Our target was a polymerase beta nucleotidyltransferase domain-containing protein from Methanohalophilus halophilus, or possibly just one domain of it.

Here is its sequence: MITFCQRNDIAFLGLFGSFSRREQTRDSDIDLLVSFSETKSLIDHIRMEEELEDLLGIKVDLVTEKSLSPYISSHIRQDLKILYCEG

The site took in the N-terminus, a strand from Lys81 to Leu83, a helix ending at Leu56, and the stretch from Phe19 to Arg26.

We began with this nanobody, numbered sequentially along the chain: EVQLVESGGGVVQPGGSLRLSCAASGSIDDIIVMAWYRQAPGKQRELVALINLNGSIKSADSVKGRFTISRVNAKDTVYLQMNSLRPEDTALYYCYMLATRGLIAVDYWGQGTLVTVSS

This is the structural model for those sequences.
């Protein structure tokens, strides 16, 4: 995970949603919040989701911090479990 | 500090069975994902089997019907029951866990346990 984050210019990666709250069902995706230290393309985003899905063995919903409204972002942060944070 | 301790590897004849176990040491709140990976000489590491918190199981096609992953919720332990072993199953087998602890989630890798299938 650390090497993955460093290779992909990830400044922050956190777990949230149903898996963080233990409310997951058989159809639940793993929700990950991400922010980047450099601009990333849509193709980069899809590739990173696919790599994380290979590592975790389940569908990953990789959500950028910039894509969230301030209201939704503050709510998500209550569930957040930090997986990686660039020093 | 949390460490994953693998055991159960060894040398076995074709058609034989082994059971790998992996236990987490230290303080963990919840384990989200438990998995076994393997790496044979000259090959990339590959997923063998995975079980997650929602009870879903994923296995590599090469091991379906022969290997069974299971977990014990009361213990932070994952097992891999390997039946009908073949020489191509020879590899270093790694335990993987994604787990929460307080306000953090951390993935952990074991050091690996060697499985050798040879006559």
């Amino acid at each position: 995970m650390i090497t993955f984050c460093q290779r992909n210019d990830i400044a922050f990666l956190g777990l949230f949603g149903s898996f963080s709250r233990r409310e997951q069902t058989r159809d639940s995706d793993i929700d990950l919040l991400v922010s980047f230290s450099e601009t990333k393309s849509l193709i980069d985003h899809i590739r990173m989701e696919e790599e994380l899905e290979d590592l975790l063995g389940i569908k990953v919903d990789l959500v950028t911090e910039k894509s969230l409204s301030p209201y939704i972002s503050s709510h998500i942060r209550q569930d957040l479990k930090i997986l990686y944070c660039e020093g | 500090e949390v460490q994953l301790v693998e055991s159960g590897g060894g040398v076995v004849q074709p058609g034989g069975s082994l059971r790998l176990s992996c236990a987490a040491s230290g303080s963990i709140d919840d384990i989200i994902v438990m998995a076994w990976y393997r790496q044979a000489p000259g090959k990339q590491r590959e997923l063998v089997a995975l079980i997650n918190l929602n009870g879903s199981i994923k296995s590599a096609d090469s091991v379906k019907g022969r290997f069974t992953i299971s977990r014990v919720n009361a213990k932070d332990t994952v097992y891999l029951q390997m039946n009908s072993l073949r020489p191509e199953d020879t590899a270093l087998y790694y335990c993987y866990m994604l787990a929460t602890r307080g306000l953090i989630a951390v993935d952990y890798w074991g050091q690996g346990t060697l499985v050798t299938v040879s006559s």

Every structure and every shift in binding came from a computer model judging predicted interfaces, and none was measured. Each variant was built on the best design so far, which I'll call the parent.

The first variant combined V33Q in CDR1 with N52M and N54T in CDR2. The binder's Val33 had grazed the target's Ile30 and Leu56, and Asn52 had grazed Ile58. Asn54 lay along target residues Gln24 to Arg26, hydrogen-bonding to the Thr25 backbone. The variant ranked lower and was dropped. It gave no reliable pose, so we couldn't assign blame.

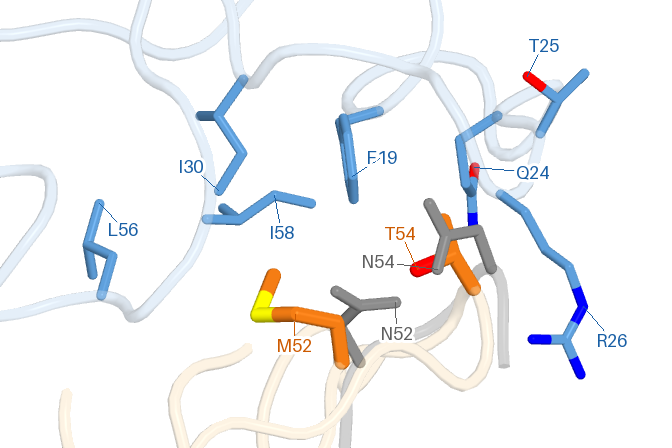
N54T and N52M near the target's Thr25, Arg26 and Ile58, with old side chains gray, new ones orange and target residues blue. Each close-up shows one of several predicted models, with close polar atoms joined by dashes; the discussion ignores those that don't recur across predictions.

Next came N54F with A105L. In CDR3, Ala105 had touched the target's Leu83 and shared a backbone hydrogen bond with Ile82. Predicted binding was weaker, and we kept the parent. The model couldn't place this variant with confidence, leaving it unclear whether either larger side chain was responsible.

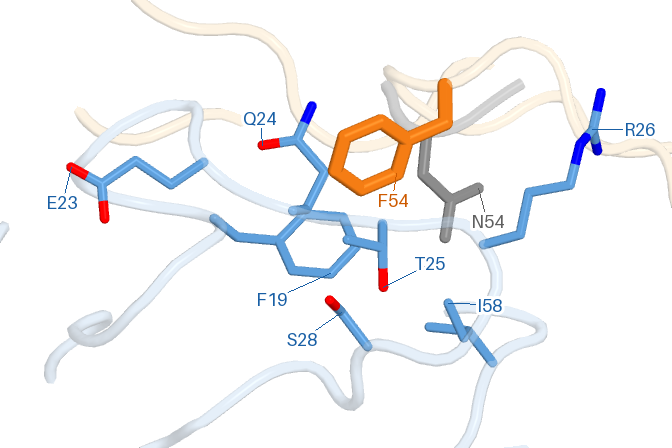
N54F, laid onto the parent's pose, beside the target's Phe19 and Gln24 to Arg26.

L53I changed a CDR2 leucine that rested against the target's Phe19, Arg22 and Gln24. The ranking stayed about level, so the parent stood. Isoleucine retained only Gln24, and the binder's Asn54 lost its contact with Arg26. Apparently those lost contacts counted for little here.

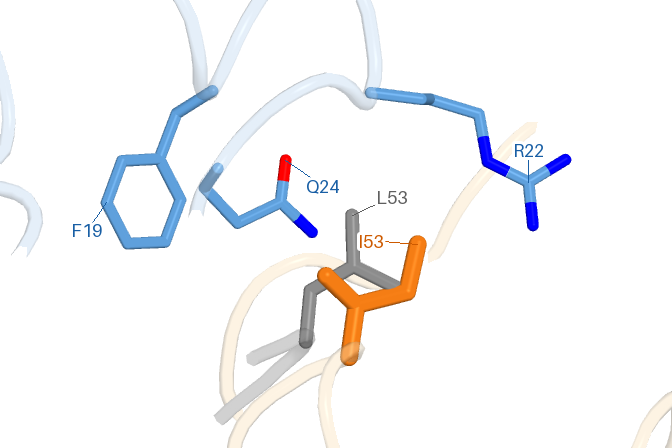
L53I with the target's Phe19, Arg22 and Gln24.

Y96F removed the hydroxyl from a CDR3 tyrosine lying against the target's Leu55. This variant was predicted to bind more weakly and was discarded. No dependable pose emerged. The hydroxyl seemed to matter, although the parent's contacts didn't show why.

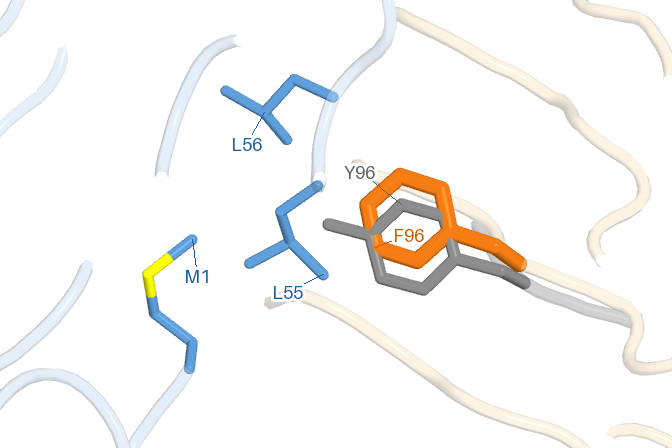
Y96F near the target's Met1, Leu55 and Leu56.

We then saw A105L paired with D107E, also in CDR3. Ala105 sat at the target's strand, while Asp107 hydrogen-bonded to the backbone of its Met1. The pair ranked lower and was set aside. Its placement was uncertain, so contacts offered no explanation.

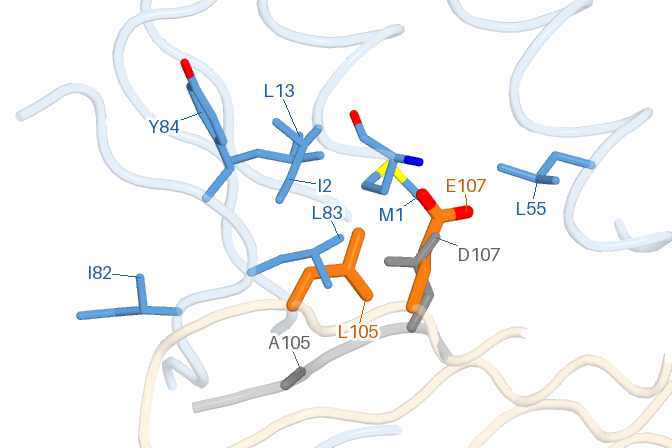
A105L and D107E, overlaid on the parent's pose, near the target's Met1, Ile2, Ile82 and Leu83.

Another variant joined D107E to I104Y, replacing a CDR3 isoleucine that leaned on the target's Ile82. It was predicted to bind more tightly and became the parent. Tyr104 kept the Ile82 contact, and Glu107 kept the Met1 hydrogen bond while also nestling against that residue. Elsewhere, the binder's Ile32 reached Leu15, and Asn54 traded contact with Thr25 for Phe19. Glutamate's extra reach may have helped, but neither change was tested alone.

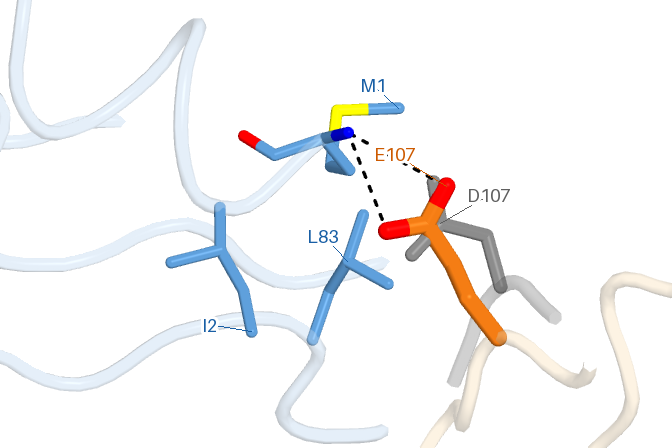
D107E with the target's Met1, Ile2 and Leu83.

K58R then came with Y104I. Lys58, in CDR2, had formed a salt bridge with the target's Asp54 and touched Gly57, while Tyr104 lay on Ile82. The ranking fell, and the parent remained. Arginine preserved the charge, but without a trustworthy pose we couldn't separate its effect from losing the tyrosine.

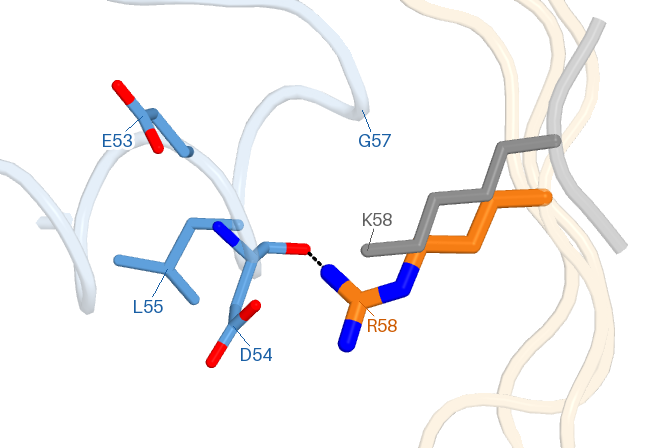
K58R beside the target's Glu53, Asp54, Leu55 and Gly57.

L103M altered a CDR3 residue that held the target's Ile82 through a backbone-to-backbone hydrogen bond. Predicted binding was essentially unchanged, and we didn't carry it forward. Methionine made the same bond, suggesting that this position worked mainly through its backbone.

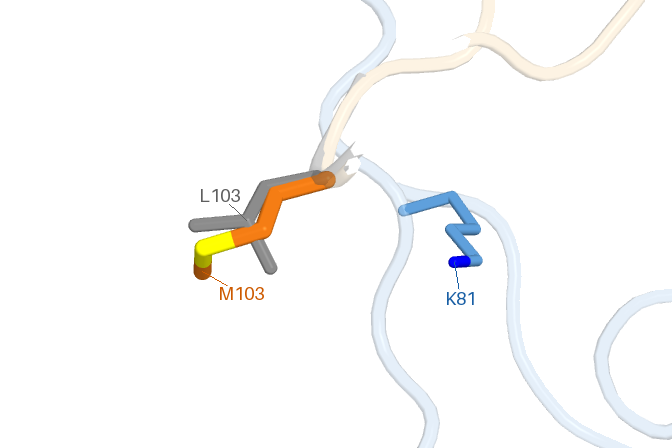
L103M near the target's Lys81.

Now take D30L with A105L. The binder's Asp30, in CDR1, had a salt bridge with the target's Arg22, and Ala105 still touched Leu83 and bonded to Ile82. This variant ranked higher, giving us a new parent. Leu30 stayed against Arg22 without the bridge, and Leu105 added Leu15 and Lys81 to alanine's contacts. The binder's Asp29 also gained a backbone hydrogen bond to Arg22, and Val33 settled against Leu56. Leucine plausibly filled a hydrophobic space at 105, though its earlier showings suggested that any benefit depended on the surrounding sequence.

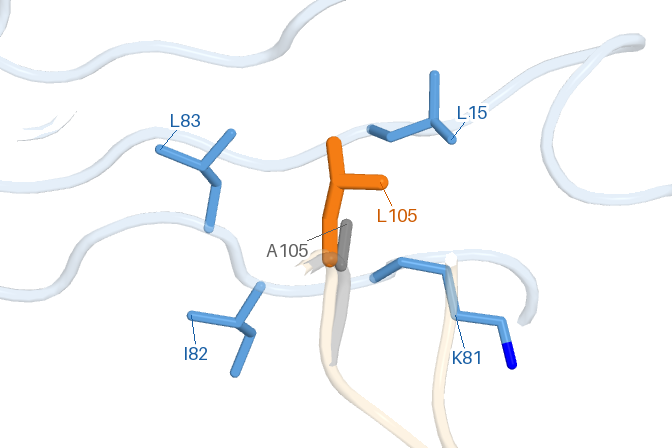
A105L among the target's Leu15, Lys81, Ile82 and Leu83.

L30I, G102Y and L105F followed together. Leu30 had touched the target's Arg22, Gly102 in CDR3 had a backbone hydrogen bond to Lys81, and Leu105 sat between Leu15 and the strand. Predicted binding was far weaker, so all were dropped. There was no credible pose, but two new rings might have crowded the strand pairing.

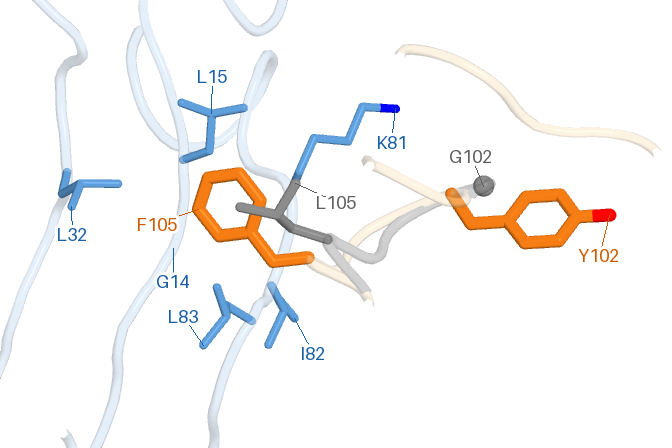
L105F and G102Y, laid onto the parent's pose, near the target's Leu15 and Lys81 to Leu83.

Y104L replaced the binder's tyrosine resting on the target's Ile82. The variant ranked about the same, and tyrosine stayed. Leucine only brushed Lys81 and Ile82, so close contact from a ring seemed dispensable in this parent.

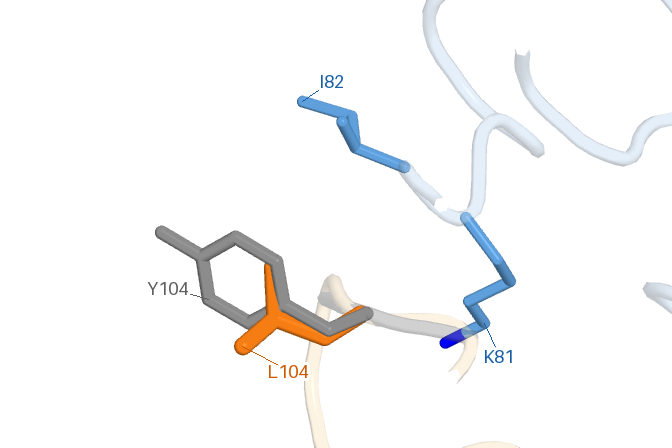
Y104L with the target's Lys81 and Ile82.

Then N54F was tried alone. By now the binder's Asn54 touched the target's Phe19 and hydrogen-bonded to the Arg26 backbone. The model predicted tighter binding, and this became the parent. Phe54 spread across Phe19, Gln24, Thr25 and Arg26, bonding to Arg26 through its own backbone. Meanwhile the binder's Leu30 eased away from Arg22, and Leu50 from Leu56 and Gly57. The ring probably helped by covering more of the loop. Notice that N54F and A105L had ranked lower together in the starting design, so context evidently mattered.

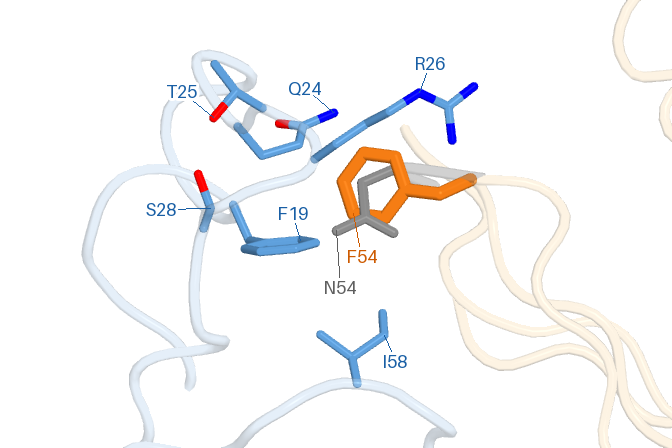
N54F against the target's Phe19, Gln24, Thr25 and Arg26.

The next variant carried L30D, L50T and L103S. Leu30 now only skimmed the target's Phe19, Arg22 and Gln24. Leu50, in CDR2, skimmed Asp54 through Gly57, and Leu103 had its backbone bond to Ile82. This combination ranked higher and took over as parent.

Asp30 restored the Arg22 salt bridge, Ser103 kept the backbone bond, and Thr50 both touched Leu55 and hydrogen-bonded to its backbone. The binder's Val33, Tyr37 and Leu47 also closed around Leu55. In exchange, Asp29 lost its bond to Arg22, Phe54 its contact with Gln24, and Glu107 its side-on contact with Met1. Helix ends expose backbone carbonyls, which may explain the fit of a small hydroxyl side chain, though the credit couldn't be divided among the changes.

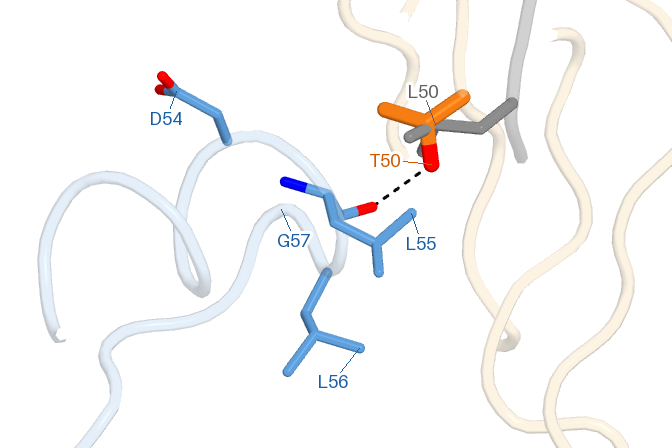
L50T beside the target's Asp54, Leu55, Leu56 and Gly57.

T50V, F54S and K58Q all fell in CDR2. Thr50 had bonded to the target's Leu55, Phe54 had covered Phe19, Thr25, Arg26 and Ile58, and Lys58 had paired with Asp54. The variant ranked far lower and was abandoned. Val50 touched Leu56 and Gly57 with no hydrogen bond, Ser54 hardly reached the loop, and Gln58 bonded to the Gly57 backbone. The binder's Asn52 also lost a bond to Leu56. Giving up a hydroxyl, a ring and a salt bridge together probably outweighed the contacts gained elsewhere.

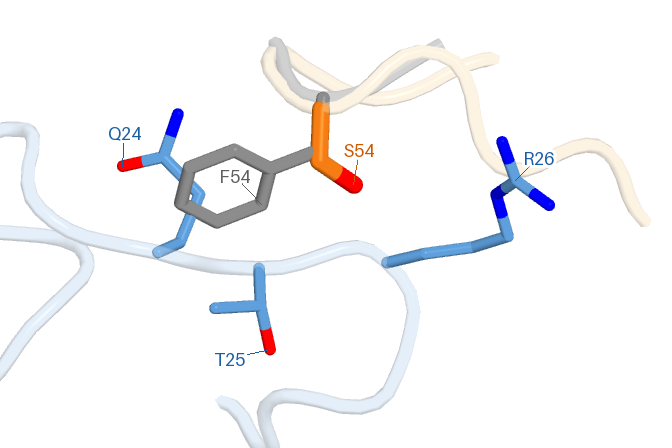
F54S, with the parent laid onto the variant's pose, near the target's Gln24, Thr25 and Arg26.

L105D changed the binder's leucine that lay against the target's Leu15 and Leu83 and bonded to the Ile82 backbone. It was predicted to bind much more weakly, and leucine stayed. No convincing pose was found, but burying a charge among hydrophobic side chains was a likely cost.

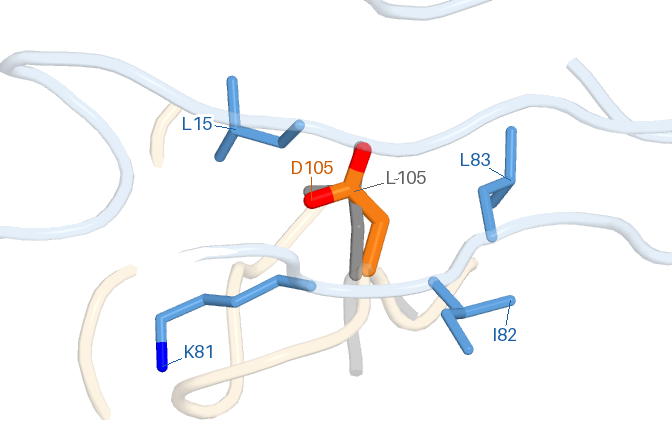
L105D, overlaid on the parent's pose, among the target's Leu15 and Lys81 to Leu83.

F54W with L105I changed both the binder's ring by the target's Phe19 and its leucine by Leu15 and Leu83. The ranking dropped sharply, and the parent held. Trp54 lay along Gln24 to Arg26 but lost Phe19, Ile58 and the hydrogen bond. Ile105 kept leucine's contacts and added Lys81 and Ile82, while the binder's Tyr37 slipped off Leu55. Tryptophan may have been too bulky, though isoleucine's different branching could also have contributed.

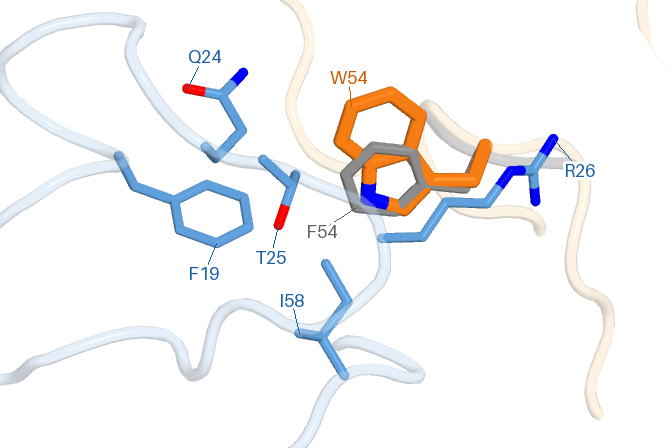
F54W with the target's Phe19, Gln24 to Arg26 and Ile58.

L105F was also paired with E107I. Leu105 had sat against the target's Leu15 and Leu83, and Glu107 had touched Ile2 and hydrogen-bonded to the backbones of Met1 and Ile2. This variant ranked far lower and wasn't kept. Its pose was unresolved, but isoleucine's side chain couldn't have made those bonds, and phenylalanine may again have been too large.

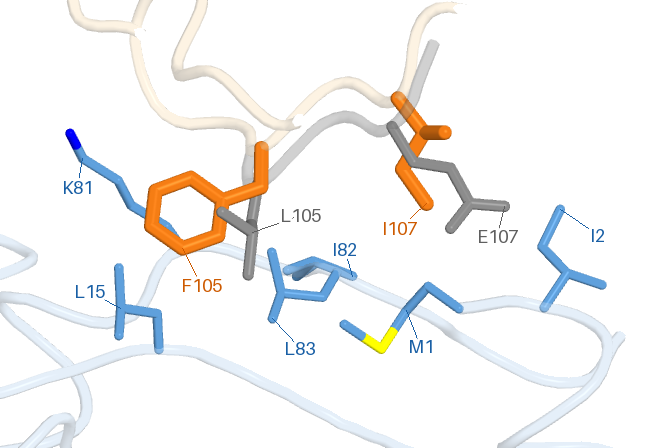
L105F and E107I near the target's Met1, Ile2, Leu15 and Leu83.

The best design overall was therefore the parent formed by L30D, L50T and L103S. It ranked far higher than the start, with a confidently predicted interface. It differed from the start by L50T, N54F, L103S, I104Y, A105L and D107E, with Asp30 back in place.

Here is that design: EVQLVESGGGVVQPGGSLRLSCAASGSIDDIIVMAWYRQAPGKQRELVATINLFGSIKSADSVKGRFTISRVNAKDTVYLQMNSLRPEDTALYYCYMLATRGSYLVEYWGQGTLVTVSS

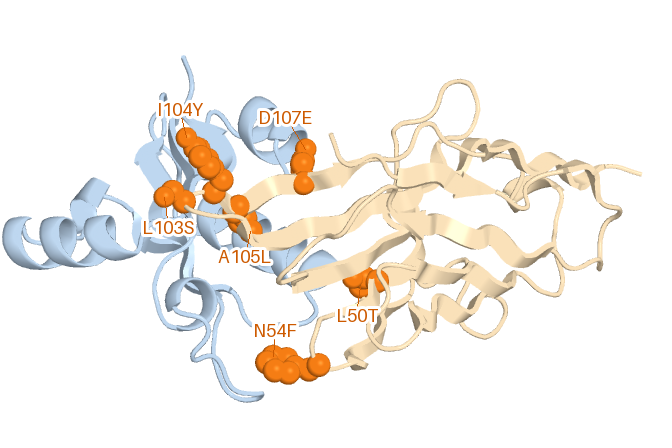
The whole final complex, with the target pale blue, the binder pale orange and side chains that differ from the start as orange spheres.

So what did this target want? The predictions favored a CDR3 whose backbone bonded to the target's Lys81 and Ile82, with some freedom in the side chains at binder positions 103 and 104. In the later parents, they favored leucine at 105 against Leu15 and Leu83, and phenylalanine at 54 across Phe19 and the adjoining loop. Around the target's Leu55, the best design placed Tyr96 and Thr50, supported by Val33, Tyr37 and Leu47. Its charged side chains each had a partner: the binder's Glu107 met the N-terminal backbone, Lys58 met Asp54, and Asp30 met Arg22, although one improved variant did without that last bridge.

The clearest things to avoid, by these predictions, were aspartate at 105 and loss of the Tyr96 hydroxyl. Phenylalanine or isoleucine at 105, serine or tryptophan at 54, and removal of polar groups at 50 or 107 also fared poorly, but only in combinations, so those warnings were less certain.